Scientist: The target is a Sigma-70 family RNA polymerase sigma factor from Anaerosolibacter carboniphilus: MKNIPLTHENQDYLFYIMDSSSKMQQSTNQSQIKKLKKILQKAIEMELTEKQKQILLMYYYENKNQRQIAEELSMNQSNVSRNLRQAERKLKKINEYITDYAL

The starting nanobody, numbered sequentially along its chain, is: QVQLQESGGGLVQAGGSLRLSCTYSGQPLLILVFGWFRQAPGKERETVATIPAAGDRTQYADAVKGRFTISRDNAKDTVYLEMNSLKPEDTAVYYCASLFLASLDSLKINWGQGTQVTVSS

This is the structural model for those sequences.
């Protein structure tokens, strides 16, 4: 994961994002949300495999259990479980990076 | 999907204390930050405090610094707002919210239903 310099603006970023998002009618405040999305997207692309991204989306967005995922992807269930846990761990590290160092 | 439920509001005398709780449920892909917000009658909703889901960098609105504390208990899936030295101007509906990754390229805010805090003089 690439280092992003810590600045004064980055230190207050999460507060500003939450404040700006609560006012949802303010389209000019969307630039900080777009920056956060770009950083998240880059980190996810660098850290997660395509299989891990697919398993995350099937599990969390499509509400499939690990057995269903294994069947659809032609994997055994233990490999699905391992990939899911690895992906979750990588996302947690990305989240920690973003809250401590990025922005 | 993530759901948030606030509790702990009520009527309190000026100078008193309350602790608000926000329990979250569901299996979000990733929660980035929790926040407490408030809205007094006839006023815009304002941010009170934020805490990241991973890490301890809390932030507060100037009006509540030194009096309010946001904290998180990951074992209970709960975020707290400890409110001390309450003033009548703290009277508002308090909302819990979370910023979360709804898909790999979508961020959304999820809101609770709110809990009333009334501070009498």
């Amino acid at each position: 994961m690439k280092n992003i310099p810590l600045t004064h603006e980055n230190q207050d970023y999460l507060f500003y994002i939450m404040d700006s998002s609560s006012k949802m009618q303010q389209s000019t405040n969307q630039s900080q949300i777009k920056k956060l999305k770009k950083i998240l997207q880059k980190a996810i692309e660098m850290e997660l495999t395509e299989k891990q991204k697919q398993i995350l989306l099937m599990y969390y967005y499509e509400n499939k259990n690990q057995r269903q995922i294994a069947e659809e992807l032609s994997m055994n269930q233990s490999n699905v479980s391992r990939n899911l846990r690895q992906a979750e761990r990588k996302l947690k590290k990305i989240n920690e990076y973003i809250t401590d160092y990025a922005l | 999907q993530v759901q948030l439920q606030e509790s702990g509001g009520g009527l309190v005398q000026a100078g008193g204390s309350l602790r608000l709780s926000c329990t979250y449920s569901g299996q979000p892909l990733l929660i980035l930050v929790f926040g407490w917000f408030r809205q007094a009658p006839g006023k815009e909703r304002e941010t009170v405090a934020t805490i990241p889901a991973a890490g301890d960098r809390t932030q507060y609105a100037d009006a509540v610094k030194g009096r309010f504390t946001i904290s998180r208990d990951n074992a209970k899936d709960t975020v707290y707002l400890e409110m001390n030295s309450l003033k009548p101007e703290d009277t508002a509906v308090y909302y819990c919210a979370s910023l979360f990754l709804a898909s790999l390229d979508s961020l959304k805010i999820n809101w609770g239903q709110g809990t009333q805090v009334t501070v009498s003089s």

Colleague: All structures and binding changes here are computed predictions, with no measurement to confirm them.

Scientist: What does Gly55Asn in the binder's CDR2 do?

Colleague: It outperforms the starting design in silico. Glycine has no stable contact, while asparagine grazes target Thr99 and Asp100. Binder Ala54 trades its backbone hydrogen bond to target Thr99 for packing against Asn95 and Thr99, and binder Leu107 picks up target Ile33, so the benefit may be indirect. This candidate becomes the parent, the design that further replacements build on.

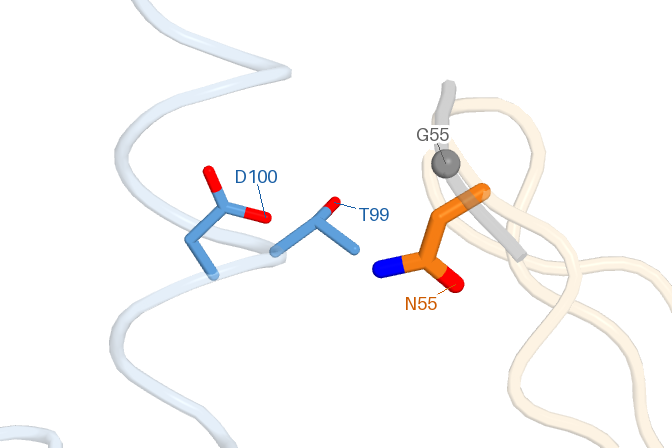
Gly55Asn, with the old residue in gray, the new in orange, and target Thr99 and Asp100 in blue. Dashes in these pictures mark polar contacts in a single prediction; the text follows the consensus of the predictions, so the two can differ.

Scientist: And Leu29Tyr in CDR1?

Colleague: That underperforms the parent in silico. Leucine rests against target Leu56, Tyr60, Tyr61 and Leu91. Tyrosine reaches Glu88 but gives up Leu56 and Tyr61, suggesting that its larger, polar-tipped ring fits this hydrophobic patch less well. Leu29 stays.

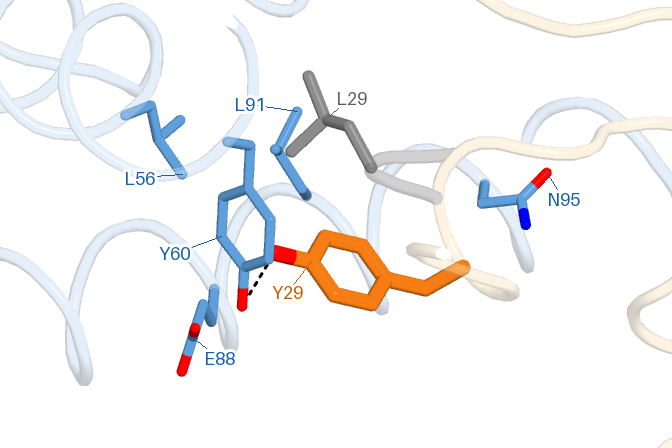
Leu29Tyr near target Leu56, Tyr60, Glu88 and Leu91, with the old binder overlaid on the new pose.

Scientist: How about Ser103Leu in CDR3?

Colleague: In silico, it underperforms by a wide margin. Serine only brushes target Tyr61, and the leucine candidate cannot be placed reliably on the target. The loop may need a small or polar residue here, but that light contact does not explain the loss.

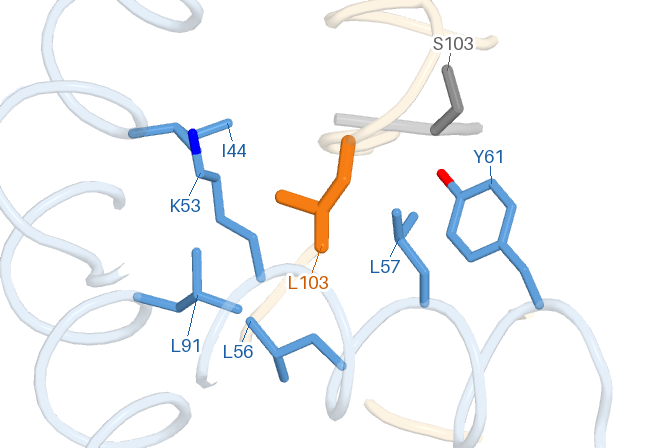
Ser103Leu with target Leu56, Leu57 and Tyr61.

Scientist: What if CDR3 takes Leu104Tyr, Ser106Thr and Leu107Arg together?

Colleague: The candidate greatly underperforms in silico. In the parent, Leu104 lies against target Ile44, Lys53 and Leu57, Leu107 against target Ile33, Leu36, Lys37 and Leu40, and Ser106 skims Lys37. No dependable binding arrangement emerges after the change. Bulk and charge could disrupt this largely nonpolar packing, though no single replacement can be blamed.

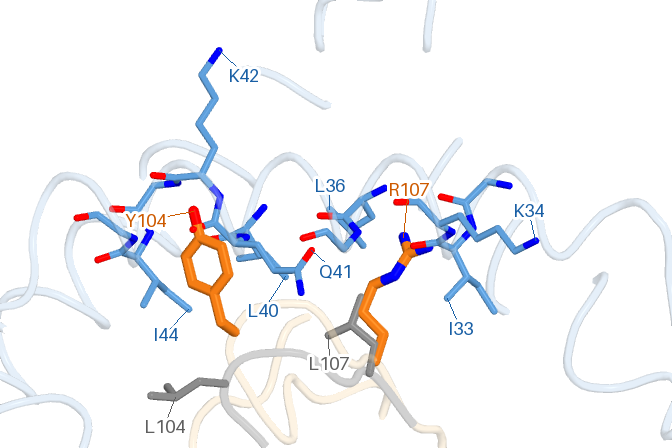
Leu104Tyr and Leu107Arg overlaid on the parent's pose, with target Ile33, Leu36, Lys37, Leu40 and Ile44.

Scientist: And Leu101Trp, Leu104Ser and Ser106Asn in the same loop?

Colleague: This set also underperforms heavily in silico, and its position on the target is uncertain. The parent's Leu101 has a backbone hydrogen bond with target Tyr61, and Ser106 makes little contact. Tryptophan might crowd the loop, while serine offers much less nonpolar surface than Leu104. Their effects cannot be separated.

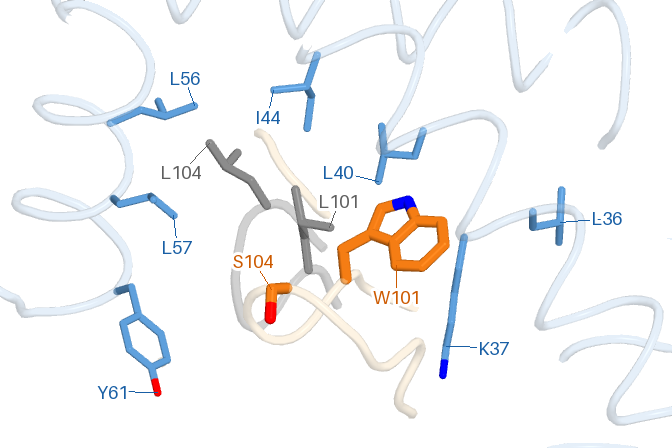
Leu101Trp and Leu104Ser with target Leu40, Ile44, Leu57 and Tyr61.

Scientist: What does Leu104Arg do alone?

Colleague: It underperforms the parent sharply in silico, yielding no trustworthy model of the complex. Leucine's place beside target Ile44 and Leu57 is probably a poor home for a charge, and target Lys53 could repel arginine. The parent still carries only Gly55Asn.

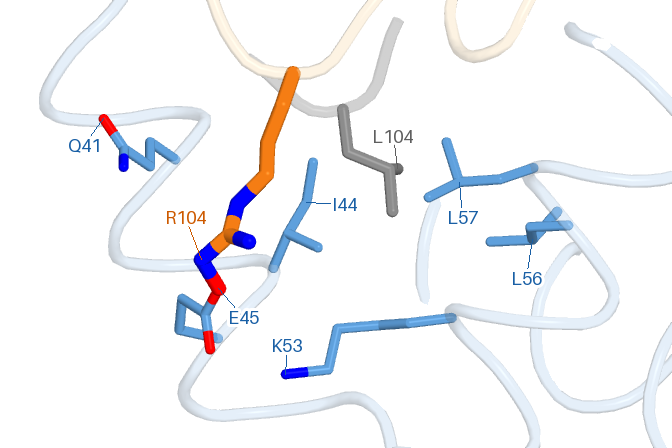
Leu104Arg with target Ile44, Lys53 and Leu57.

Scientist: Suppose Leu29Tyr and Val33Met in CDR1 join Leu99Phe in CDR3?

Colleague: Together they underperform severely in silico, with no reliable placement. Binder Val33 normally meets target Leu14 and Met18, while Leu99 grazes target Ile17, Met18 and Leu36. All three replacements add bulk, so crowding is plausible. Leu29Tyr alone costs less, which suggests that at least one of the others adds to the loss.

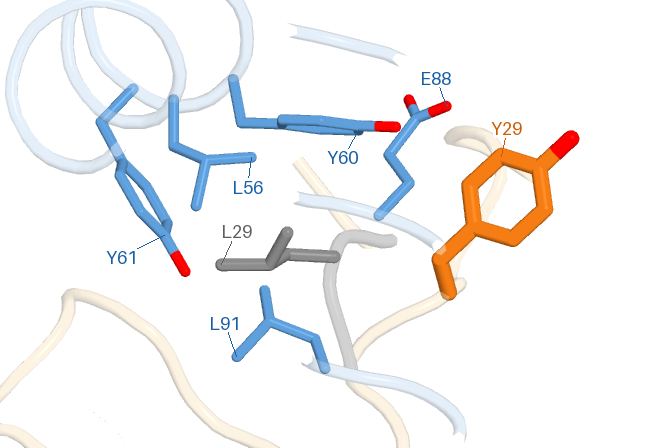
Leu29Tyr overlaid on the parent's pose, with target Leu56, Tyr60, Tyr61 and Leu91.

Scientist: How does Ala54Lys in CDR2 fare?

Colleague: It underperforms markedly in silico. Alanine nestles against target Asn95, Glu96 and Thr99. Lysine could in principle pair with Glu96, but no convincing complex is predicted. Its long, charged chain may not fit where a methyl group does.

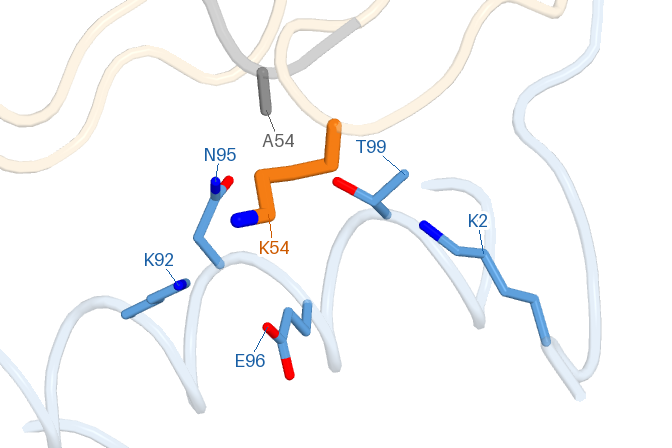
Ala54Lys with target Asn95, Glu96 and Thr99.

Scientist: What about Ile109Tyr in CDR3?

Colleague: This one outperforms the parent in silico. Isoleucine contacts target Ser21. Tyrosine keeps that contact, lies against target Met18 and hydrogen-bonds to its backbone, so a ring with a polar tip seems to suit the site.

Elsewhere, binder Leu30 gains target Leu91, and binder Asp105 swaps packing against Gln41 for a backbone hydrogen bond with target Lys37. Binder Leu29 and Leu101 lose their contacts with target Tyr61. The new parent carries Gly55Asn and Ile109Tyr.

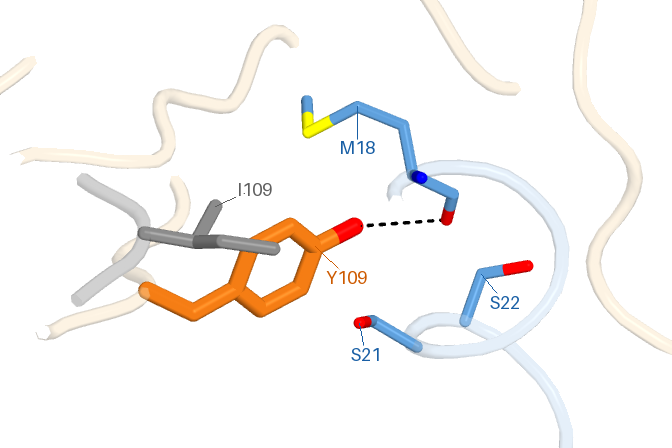
Ile109Tyr with target Met18, Ser21 and Ser22.

Scientist: And Leu32Gln and Gly35Ser in CDR1, with Leu101Ile in CDR3?

Colleague: In silico the trio underperforms badly, and its binding geometry is unresolved. The parent's Leu32 sits against target Leu36, while Gly35 only skims target Met18 and Leu101 skims Leu40 and Ile44. A polar amide at position 32 could spoil a hydrophobic contact, but the other replacements may matter too.

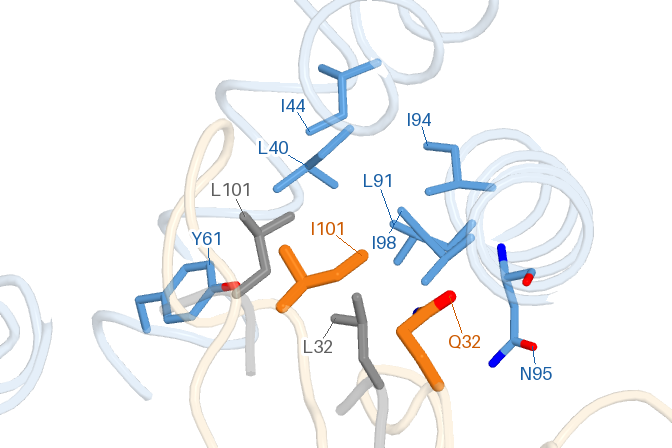
Leu32Gln and Leu101Ile with target Leu40, Ile44, Asn95 and Ile98.

Scientist: What happens with Pro28Met in CDR1?

Colleague: The candidate underperforms in silico. Either residue makes only glancing contact with target Tyr60. Binder Gln27 gains packing and a hydrogen bond with target Tyr59, and Leu29 regains target Tyr61. However, binder Leu30 loses target Leu91, and the hydrogen bonds from binder Asp105 and Tyr109 disappear. Proline may help by constraining the loop, and it stays.

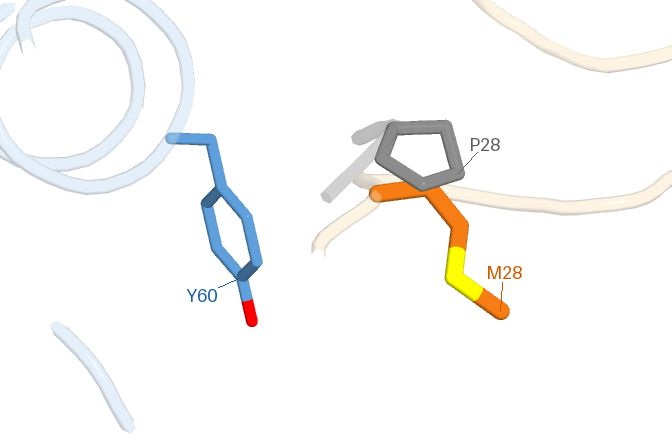
Pro28Met with target Tyr60.

Scientist: And Ala54Gly in CDR2?

Colleague: It roughly ties with the parent in silico. Glycine loses target Thr99 and only brushes Asn95 and Glu96. Binder Asn55 gains a hydrogen bond to the Glu96 backbone, while Tyr109 loses its bond to target Met18, and binder Leu101 takes over from Leu107 against target Leu40. These shifts may cancel out. Position 54 seems to tolerate shrinking better than lysine, and alanine is kept.

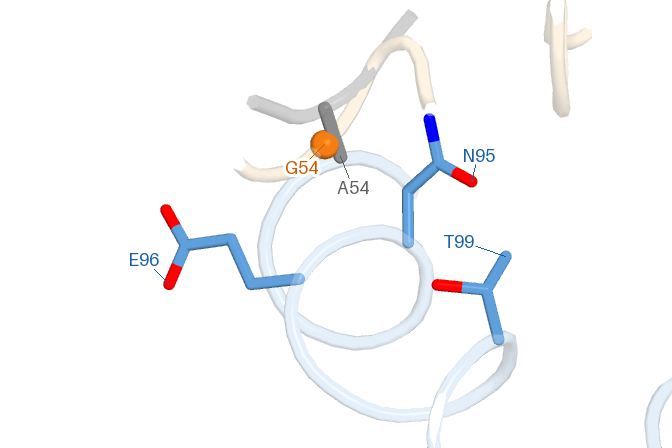
Ala54Gly with target Asn95, Glu96 and Thr99.

Scientist: What of Val33Ala and Phe34Asp in CDR1, plus Ile51Val in CDR2?

Colleague: The combination outperforms the parent in silico. Ala33 keeps target Leu14 but loses Met18. Position 34 grazes Met18 before and after, and position 51 has no lasting target contact. In the binder's CDR3, Leu99, Leu101 and Tyr109 gain packing against target Met18, Leu40 and Ile33 respectively, while binder Pro52 loses target Leu14.

Smaller side chains may let CDR3 settle closer, but the contacts do not show which replacement helps. All three enter the parent.

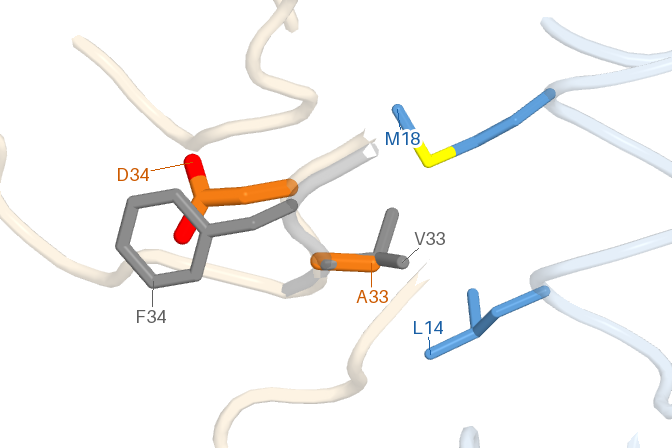
Val33Ala and Phe34Asp with target Leu14 and Met18.

Scientist: How does Leu104Arg in CDR3 do on this parent?

Colleague: Again it strongly underperforms in silico, without a credible bound structure. The parent's leucine still meets target Ile44, Lys53 and Leu57. The same result in two backgrounds supports the inference that this patch disfavors a long, positive side chain.

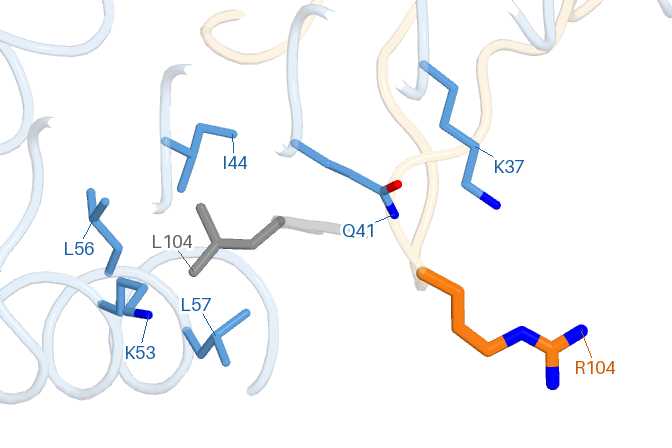
Leu104Arg overlaid on the parent's pose, with target Ile44, Lys53 and Leu57.

Scientist: And Leu32Lys in CDR1?

Colleague: Lysine underperforms by a large margin in silico. Leu32 now contacts target Leu14 and Leu36, whereas the candidate cannot be positioned with confidence. Burying a charge against those leucines is probably costly, and this time position 32 changes alone.

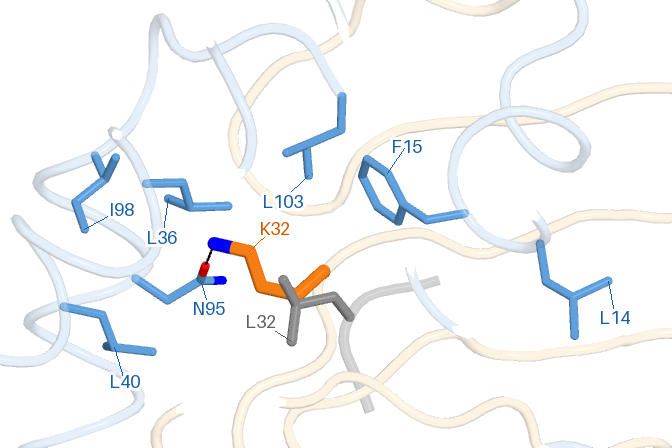
Leu32Lys with target Leu14, Leu36, Leu40 and Ile98.

Scientist: What about Leu30Ser and Leu32Thr in CDR1, with Tyr109Asn in CDR3?

Colleague: They underperform steeply in silico and leave the complex ill-defined. In the parent, Leu30 lies against target Leu91 and Asn95, Leu32 against Leu14 and Leu36, and Tyr109 against Met18, Ser21 and Ile33. Smaller polar residues probably remove packing at several sites, though each one's share is unknown.

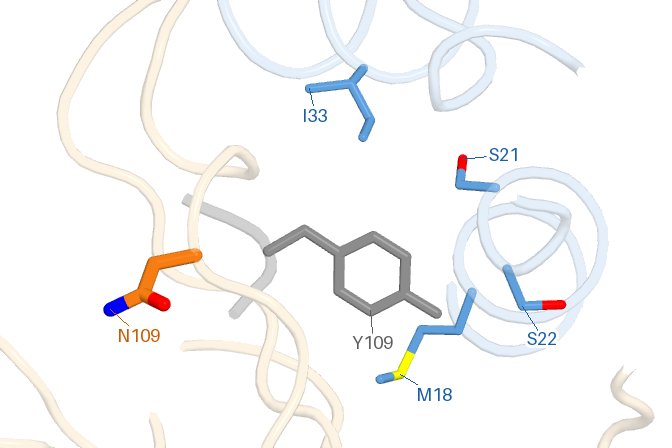
Tyr109Asn overlaid on the parent's pose, with target Met18, Ser21, Ser22 and Ile33.

Scientist: How does Leu29Phe in CDR1 compare?

Colleague: It greatly underperforms the parent in silico. Phenylalanine keeps target Leu56 and Tyr60 but loses Leu91. Binder Leu99 and Leu101 also lose their packing against target Met18 and Leu40, and Tyr109 loses its hydrogen bond. Since tyrosine underperforms here too, leucine's shape seems to matter beyond its hydrophobicity.

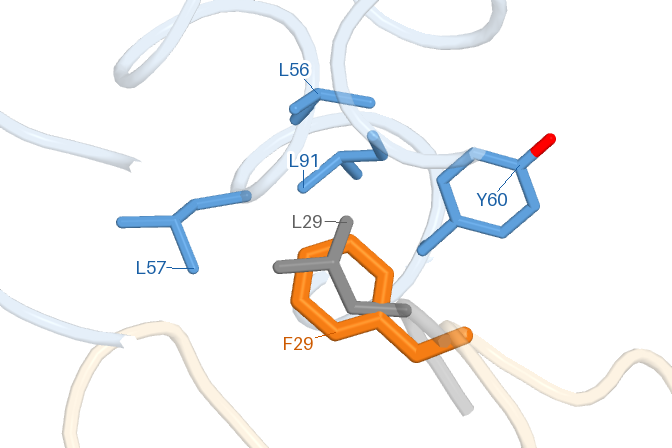
Leu29Phe with target Leu56, Leu57, Tyr60 and Leu91.

Scientist: Which design is best overall?

Colleague: The one carrying Val33Ala, Phe34Asp, Ile51Val, Gly55Asn and Ile109Tyr. It far outperforms the starting nanobody in silico, with moderate confidence in its predicted interface.

Its sequence is: QVQLQESGGGLVQAGGSLRLSCTYSGQPLLILADGWFRQAPGKERETVATVPAANDRTQYADAVKGRFTISRDNAKDTVYLEMNSLKPEDTAVYYCASLFLASLDSLKYNWGQGTQVTVSS

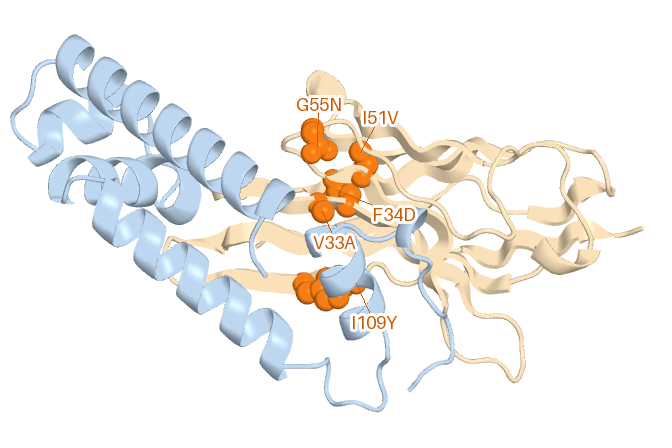
The final complex, with the target in pale blue, the binder in pale orange and side chains that differ from the start as orange spheres.

Scientist: So what does this target want from a binder?

Colleague: The predictions favor leucines against its hydrophobic helix faces: binder Leu29 and Leu30 around target Leu91, Leu32 against target Leu14 and Leu36, Leu104 against target Ile44 and Leu57, and Leu99, Leu101 and Leu107 along the helix bearing target Leu36 and Leu40. They also favor tyrosine at binder position 109, for packing and a hydrogen bond at target Met18, and a small residue at 54 beside Asn55. Binder Ala33, Asp34 and Val51 are supported only as a set.

The modelled interface also uses binder Phe37, Thr47, Thr50 and Trp111 along the target's Phe15 to Ser22 stretch, a backbone hydrogen bond from binder Ile31 to target Asn95, and a salt bridge from binder Arg57 to target Asp100, although no candidate varies these.

On the binder, the predictions argue against aromatic rings at 29, lysine at 32 or 54, arginine at 104, leucine at 103, methionine in place of Pro28, and making several packing residues polar at once.